# Designing a minibinder against a NifU-like protein

A lone arginine stands among the aspartates, glutamates and leucines of this site on the target, a NifU-like protein. Facing the site is a 93-residue minibinder. Every structure and outcome here is a computer prediction, based on how a model rates the interface, and none is a measurement.

Target sequence: MSGLEDLYQELILDHSKRPHGKGLLGAGDDPHTAESHQRNPICGDDITLRARVSDDGERITEVSWEGSGCSISQASASMLTELVIGHSRAEAAELIDGFREALRSRGAIELDEDVYGDAAALTGVSRYVARVKCAMLGWVALEDALLRA

Starting binder: GPTVDEVVDRLRELLAQARDARSDDERRRLAFKMGRAAFKPVEPVDAGRVLAQMIEVVETAENDEPLRPIYGLLSRFLSLLIKEYPEAAAALR

Co-folded model of the target and the binder:
Amino acid sequence: MSGLEDLYQELILDHSKRPHGKGLLGAGDDPHTAESHQRNPICGDDITLRARVSDDGERITEVSWEGSGCSISQASASMLTELVIGHSRAEAAELIDGFREALRSRGAIELDEDVYGDAAALTGVSRYVARVKCAMLGWVALEDALLRA
Amino acid sequence: GPTVDEVVDRLRELLAQARDARSDDERRRLAFKMGRAAFKPVEPVDAGRVLAQMIEVVETAENDEPLRPIYGLLSRFLSLLIKEYPEAAAALR
Repeated sequence: MSGLEDLYQELILDHSKRPHGKGLLGAGDDPHTAESHQRNPICGDDITLRARVSDDGERITEVSWEGSGCSISQASASMLTELVIGHSRAEAAELIDGFREALRSRGAIELDEDVYGDAAALTGVSRYVARVKCAMLGWVALEDALLRA
Repeated sequence: GPTVDEVVDRLRELLAQARDARSDDERRRLAFKMGRAAFKPVEPVDAGRVLAQMIEVVETAENDEPLRPIYGLLSRFLSLLIKEYPEAAAALR
């Protein structure tokens, strides 16, 4: 395993142990907050994710989540939360599409650190089918939540 | 890729930012940036200079109180870098 791959494992472990955004926030009747429940049937991971958008509907102002799962699903949700707060809905949709494309690429597409920040550490996940679903779980949840918010 | 001078300068800049950071969470993020900067590809002849700079980073973190919380993490990154460049590491001893 290369030294860079080991460094990425350390970052993934750090996010799984110190997750950003874990702990659901917000009231159920806020019109600018939406919630999504997603489950990975392969590994049993689940997530409940809430996203709040600004009053004009344009920007993501909060992301919070709870769930059980492996280090990859926890770290990915943490990295996603940190990445998308402050972005527009359109920007978040593009990030999600690009992340999905990279993870389905079987290693052909690397995640650009300048675009994806810490989530670039998940580049190597695309080589392992079961881990792809774990890494995508929070991103699918955010995508679903934003369609309803 | 970056020149070795750019990598060495980036490591110094990140260390200074970590010293001035307001939280240990920010210091940890900067430490990971230092790790990623150190792993940017350089010419093999220049690997010794990157290693030497990371040794200085680790020694500074050991002896500088604001940086103590990230000393262990930076030490681990140096160990990983030594594994990447074993000949350059041997030459420094």

Each mutant is made from the best design so far, called the incumbent, and is compared with it. Mutations are always in the binder.

## Helix 4 and the target's N-terminal end

Problem: What does E to K at position 84, in helix 4, do?

Solution: Computed binding goes down, and the starting design stays. Binder E84 hydrogen-bonds to the backbone of target G3, whereas lysine finds no lasting partner. A carboxylate can accept a hydrogen bond from a backbone amide and lysine cannot, which may explain the loss.

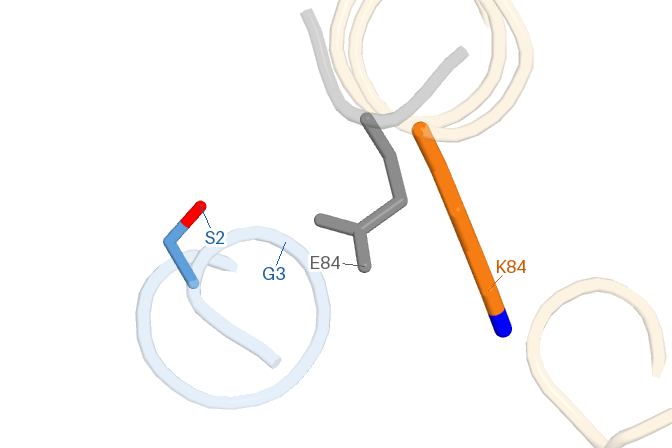
E to K at position 84 near target S2 and G3, with the old side chain gray, the new one orange and target residues blue. These views use one predicted model apiece and draw its polar contacts as dashes; the discussion ignores those that don't recur across predictions.

Problem: How does L to N at position 80, one turn earlier, fare?

Solution: The mutant scores below the incumbent and is dropped. Leucine rests against target D6 and L7, while asparagine meets only G3. The polar amide probably covers this surface less well.

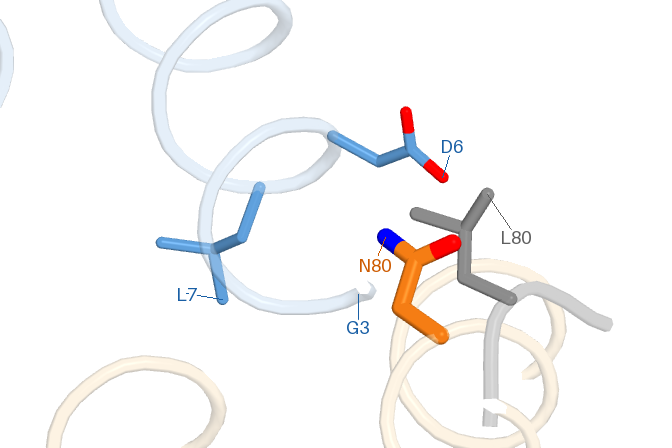
L to N at position 80, with target G3, D6 and L7.

Problem: What follows from F to V at position 77, on the same helix?

Solution: The mutation is predicted to be harmless, but it is not adopted. Phenylalanine lies against target L7, which valine only grazes. Binder F32 picks up contact with that leucine as binder F39 loses it, so repacking may compensate.

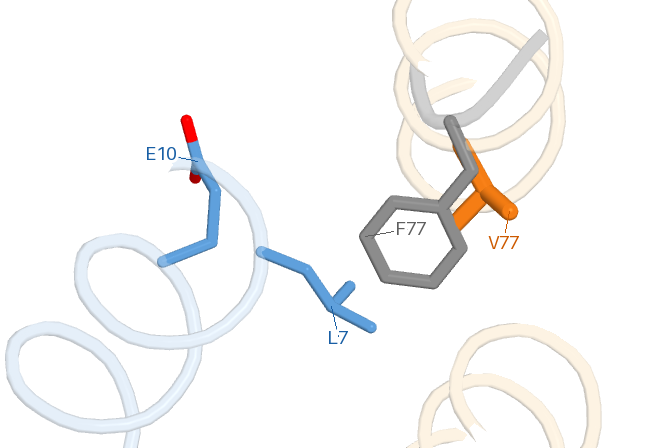
F to V at position 77, with target L7 and E10.

## Helix 2 and the adjoining loop

Problem: What happens with R to L at position 36, in helix 2?

Solution: This is a predicted gain, and the mutant becomes the incumbent. Arginine forms salt bridges with target E113 and D118. Leucine gives these up, stays against E113 and reaches target L7 and Y8. Burying nonpolar surface seems to be worth more here than the ion pairs.

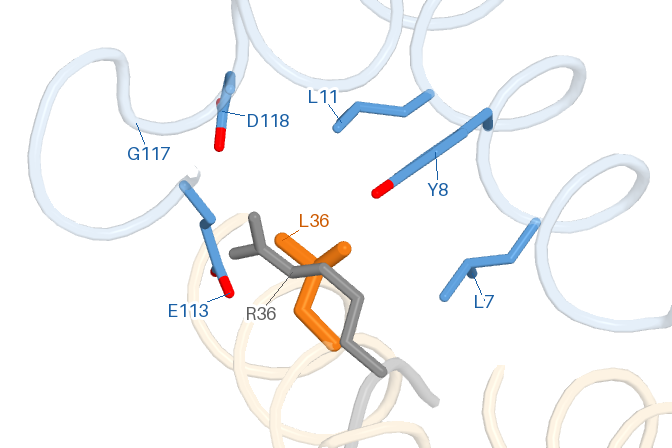
R to L at position 36, with target L7, Y8, E113 and D118.

Problem: What about R to L at position 29, two turns earlier?

Solution: Computed binding falls steeply, so binder R29 stays. This arginine, paired with target E82 in the starting design, lies against target H20 in the incumbent. Leucine merely brushes target E82 and D118. The lost contact hardly accounts for so large a drop, but length and positive charge may matter beside these acids.

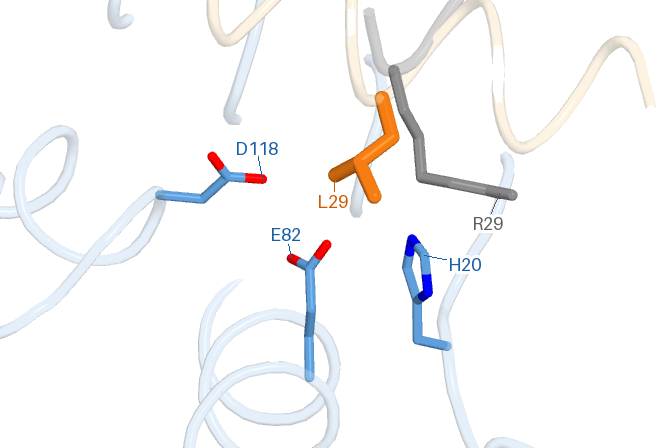
R to L at position 29, with target H20, E82 and D118.

Problem: How does the model judge K to R at position 40, in the loop?

Solution: The two designs score about level, and lysine is retained. It forms salt bridges with target E113 and D114, while arginine pairs only with D114. Either cation appears to serve.

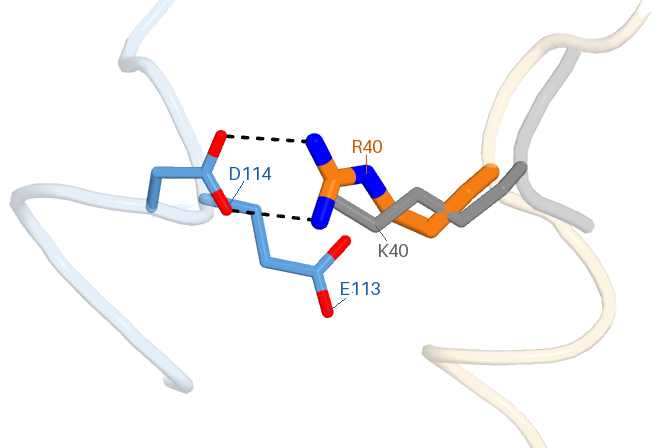
K to R at position 40, with target E113 and D114.

## Both helices along the target's N-terminal stretch

Problem: With binder L36 in place, what does E to K at position 84 do?

Solution: By the model, the mutant is less likely to bind, and it is set aside. Lysine now touches target M1, but the hydrogen bond to the target's G3 backbone disappears, as does the salt bridge from binder K83 to target D6. Losses in both backgrounds suggest that this position needs a hydrogen-bond acceptor.

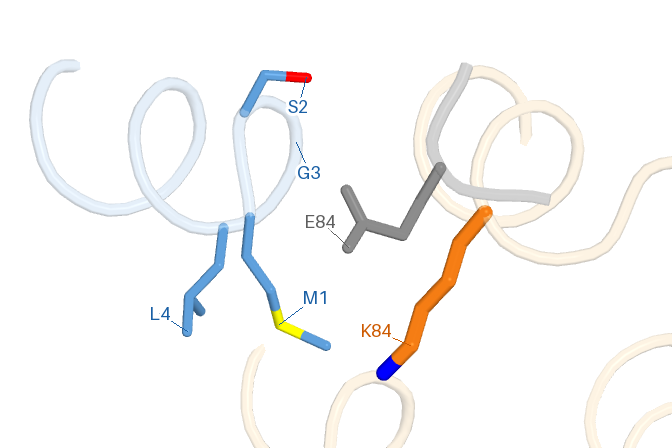
E to K at position 84, with target M1, S2, G3 and L4.

Problem: What comes of F to R at position 32, in helix 2?

Solution: Computed binding goes up, and the mutation is carried forward. Phenylalanine sits against target E10, L11 and D14. Arginine keeps the L11 contact, forms salt bridges with target D14, E82 and D118, and hydrogen-bonds to target H15. Its hydrocarbon stem seems to suit the leucine while its charged tip answers the acids.

The neighbours adjust too. Binder R29 moves from target H20 to E82, binder L36 trades target L7 and Y8 for L11, and binder F77 also reaches that leucine.

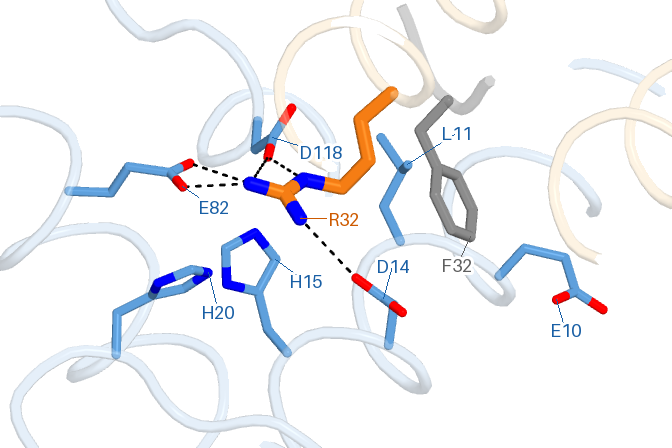
F to R at position 32, with target L11, D14, H15, E82 and D118.

Problem: How does F to H at position 77, in helix 4, turn out?

Solution: The predicted loss is large, and phenylalanine remains. It spans target L7 and L11, while histidine meets only L7. Binder L36 regains target Y8, but binder R28 loses its salt bridge to target D14 and binder R32 parts from target H15. Since valine is tolerated in an earlier background, polarity beside the leucines is a likelier cause than size.

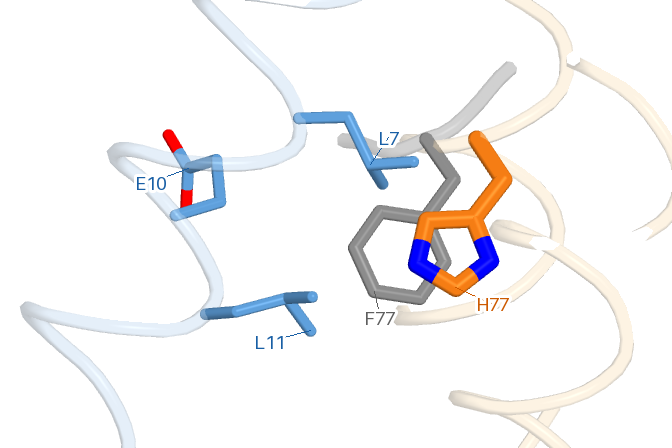
F to H at position 77, with target L7, E10 and L11.

Problem: What is the effect of R to E at position 28, in helix 2?

Solution: The mutant scores far below the incumbent and is discarded. Binder R28 pairs with target D14 while lying against the like-charged target R18. Glutamate pairs with R18 instead. Binder R32 also loses target H15, and binder F77 loses target L11, although binder K40 and K83 gain contacts. Relieving one apparent repulsion probably cannot repay placing a negative charge against a largely acidic surface.

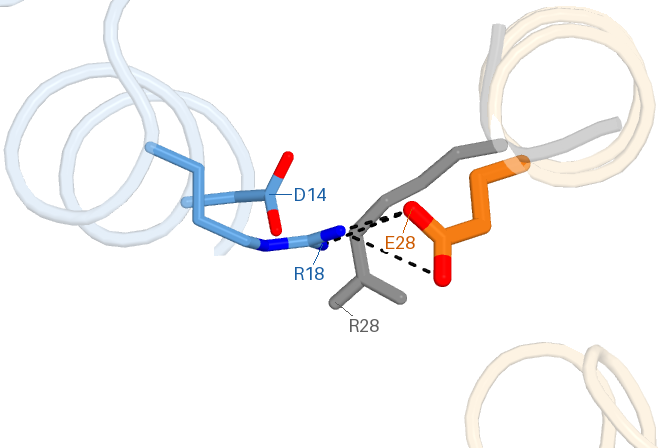
R to E at position 28, with target D14 and R18.

## The loop and helix 4

Problem: With binder R32 in place, what does K to R at position 40 do?

Solution: Computed binding is essentially unchanged, and the incumbent stands. Both side chains form salt bridges with target E113 and D114, again suggesting that charge matters more than exact shape.

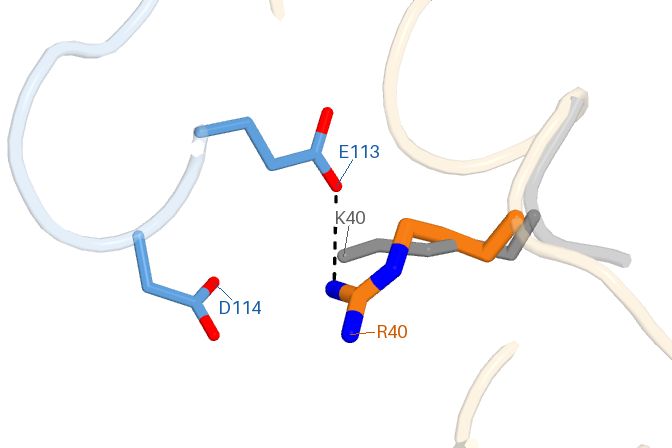
K to R at position 40, with target E113 and D114.

Problem: How does L to Y at position 80, in helix 4, fare?

Solution: The mutation is predicted to be helpful and joins the incumbent. Leucine by now touches only target D6. Tyrosine lies across target G3, D6, L7 and E10, and hydrogen-bonds to E10. Binder L73 and R76 also settle against target E10, and binder K40 against target E113, while binder F77 leaves target L11. A broad ring with a polar tip plausibly offers coverage that neither leucine nor asparagine can.

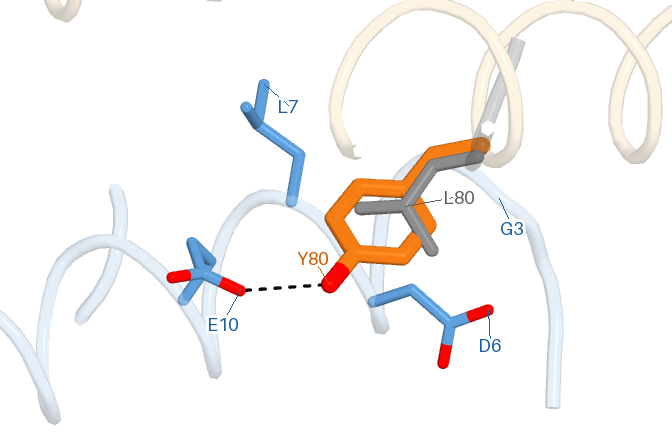
L to Y at position 80, with target G3, D6, L7 and E10.

Problem: What follows from L to P at position 73, also in helix 4?

Solution: The model finds the mutant about as likely to bind, and leucine is kept. Its contact with target E10 becomes faint with proline. The salt bridge from binder R28 to target D14 also goes, along with contacts from binder R32 to target H15 and binder K40 to target E113. Proline often disturbs helices, and these contacts do not explain why it is tolerated.

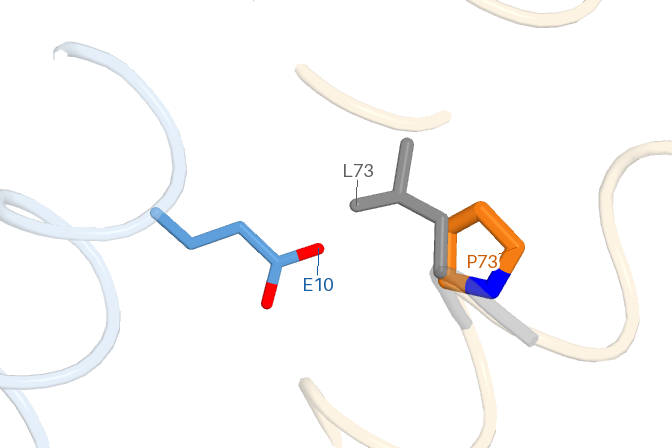
L to P at position 73, with target E10.

Problem: What happens with K to Y at position 40, in the loop?

Solution: A predicted loss results, so lysine stays. Its salt bridges with target E113 and D114 vanish, and tyrosine makes no consistent contact. Together with the arginine mutants, this points to a need for positive charge.

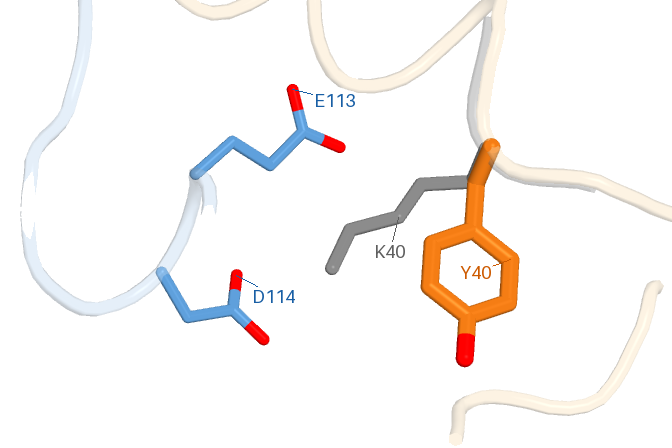
K to Y at position 40, with target E113 and D114.

## Helix 2 opposite target L11 and D14

Problem: What does R to M at position 32 do?

Solution: The mutation is predicted to be harmful and is not kept. Methionine still lies against target L11 and D14, but lacks arginine's salt bridges to target D14, E82 and D118 and its contact with H15. Binder R29, K40 and L73 lose contacts as well. A long neutral chain seems to replace the stem of arginine but not its tip.

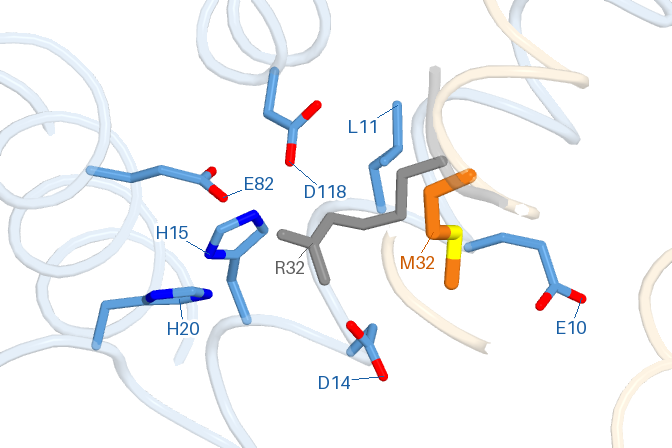
R to M at position 32, with target L11, D14, H15, E82 and D118.

Problem: How does the model judge R to A at position 32?

Solution: Computed binding drops sharply, leaving the incumbent in place. The model cannot settle on a reliable placement for this binder, so no new contacts can be described. A methyl group presumably supplies neither the packing against target L11 nor the charge for the nearby acids.

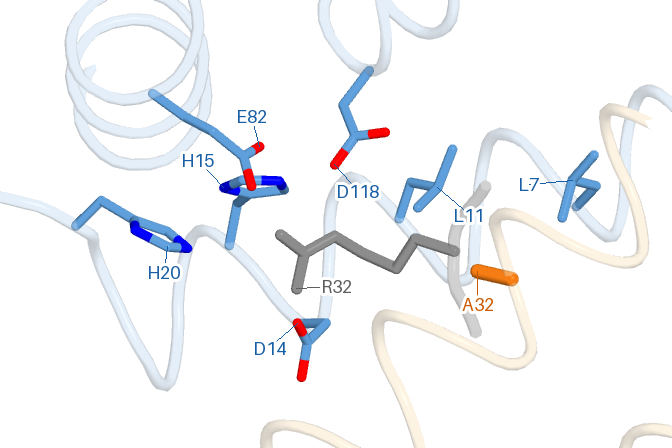
R to A at position 32, with target L11, D14, E82 and D118.

Problem: What comes of R to V at position 32?

Solution: By the model, the mutant is far less likely to bind, and arginine is retained. Valine touches target E10 and L11, the salt bridges are gone, and the binder shifts on the target. Binder D25 now pairs with target R18, binder R29 moves from target E82 to D14, and binder R28 loses target D14 and R18. With methionine costing less than alanine or valine, both length and charge appear to count.

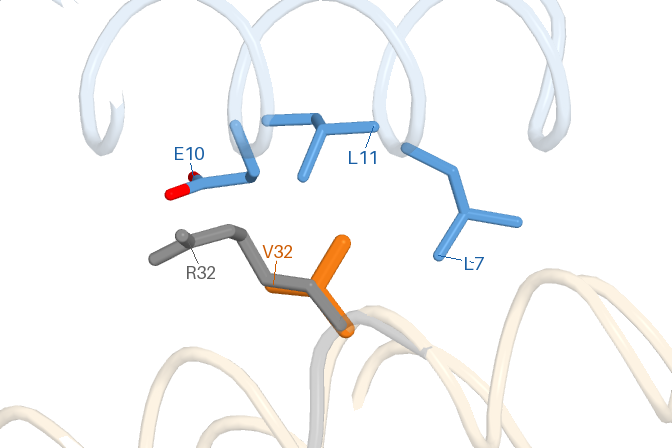
R to V at position 32, with the old binder laid onto the new pose beside target L7, E10 and L11.

## The whole interface

The best design carries R to L at position 36, F to R at position 32 and L to Y at position 80. It scores far above the start, and its predicted interface is confident.

Final sequence: GPTVDEVVDRLRELLAQARDARSDDERRRLARKMGLAAFKPVEPVDAGRVLAQMIEVVETAENDEPLRPIYGLLSRFLSYLIKEYPEAAAALR

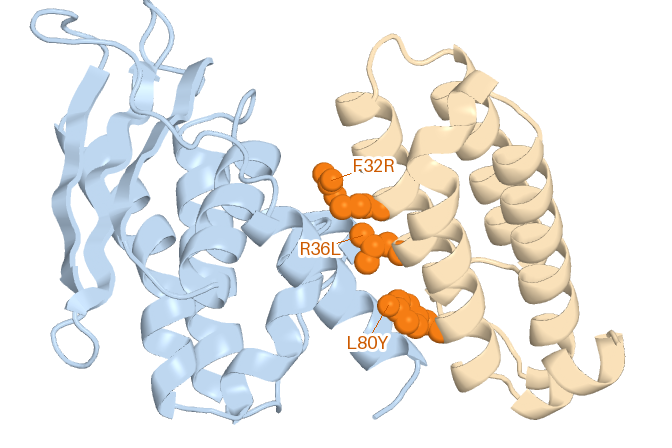
The final complex, with the target pale blue, the binder pale orange and the side chains that differ from the start as orange spheres.

## What this target wants from a binder

On helix 2 and the loop, the predictions favor long, positive side chains facing the target's acids. Binder R32 is the best-tested case, crossing target L11 to reach D14, E82 and D118. Arginine is also favored at binder positions 28 and 29, while either lysine or arginine serves at 40. Position 36 is the exception, where leucine, near target L11, is preferred to arginine.

On helix 4, they favor a nonpolar residue at position 77 against target L7, tyrosine at 80 to cover the surface and hydrogen-bond to target E10, and glutamate at 84 for the backbone of target G3 and L4. Binder F39 adds nonpolar contact, and binder R76 and K83 pair with target E10 and D6 respectively, though no mutant tests these positions.

The predictions argue against reversing the binder's charge at 28 or 84, removing it at 29, 32 or 40, and placing histidine at 77 or asparagine at 80. At position 32, a side chain that is both short and neutral is especially costly to computed binding.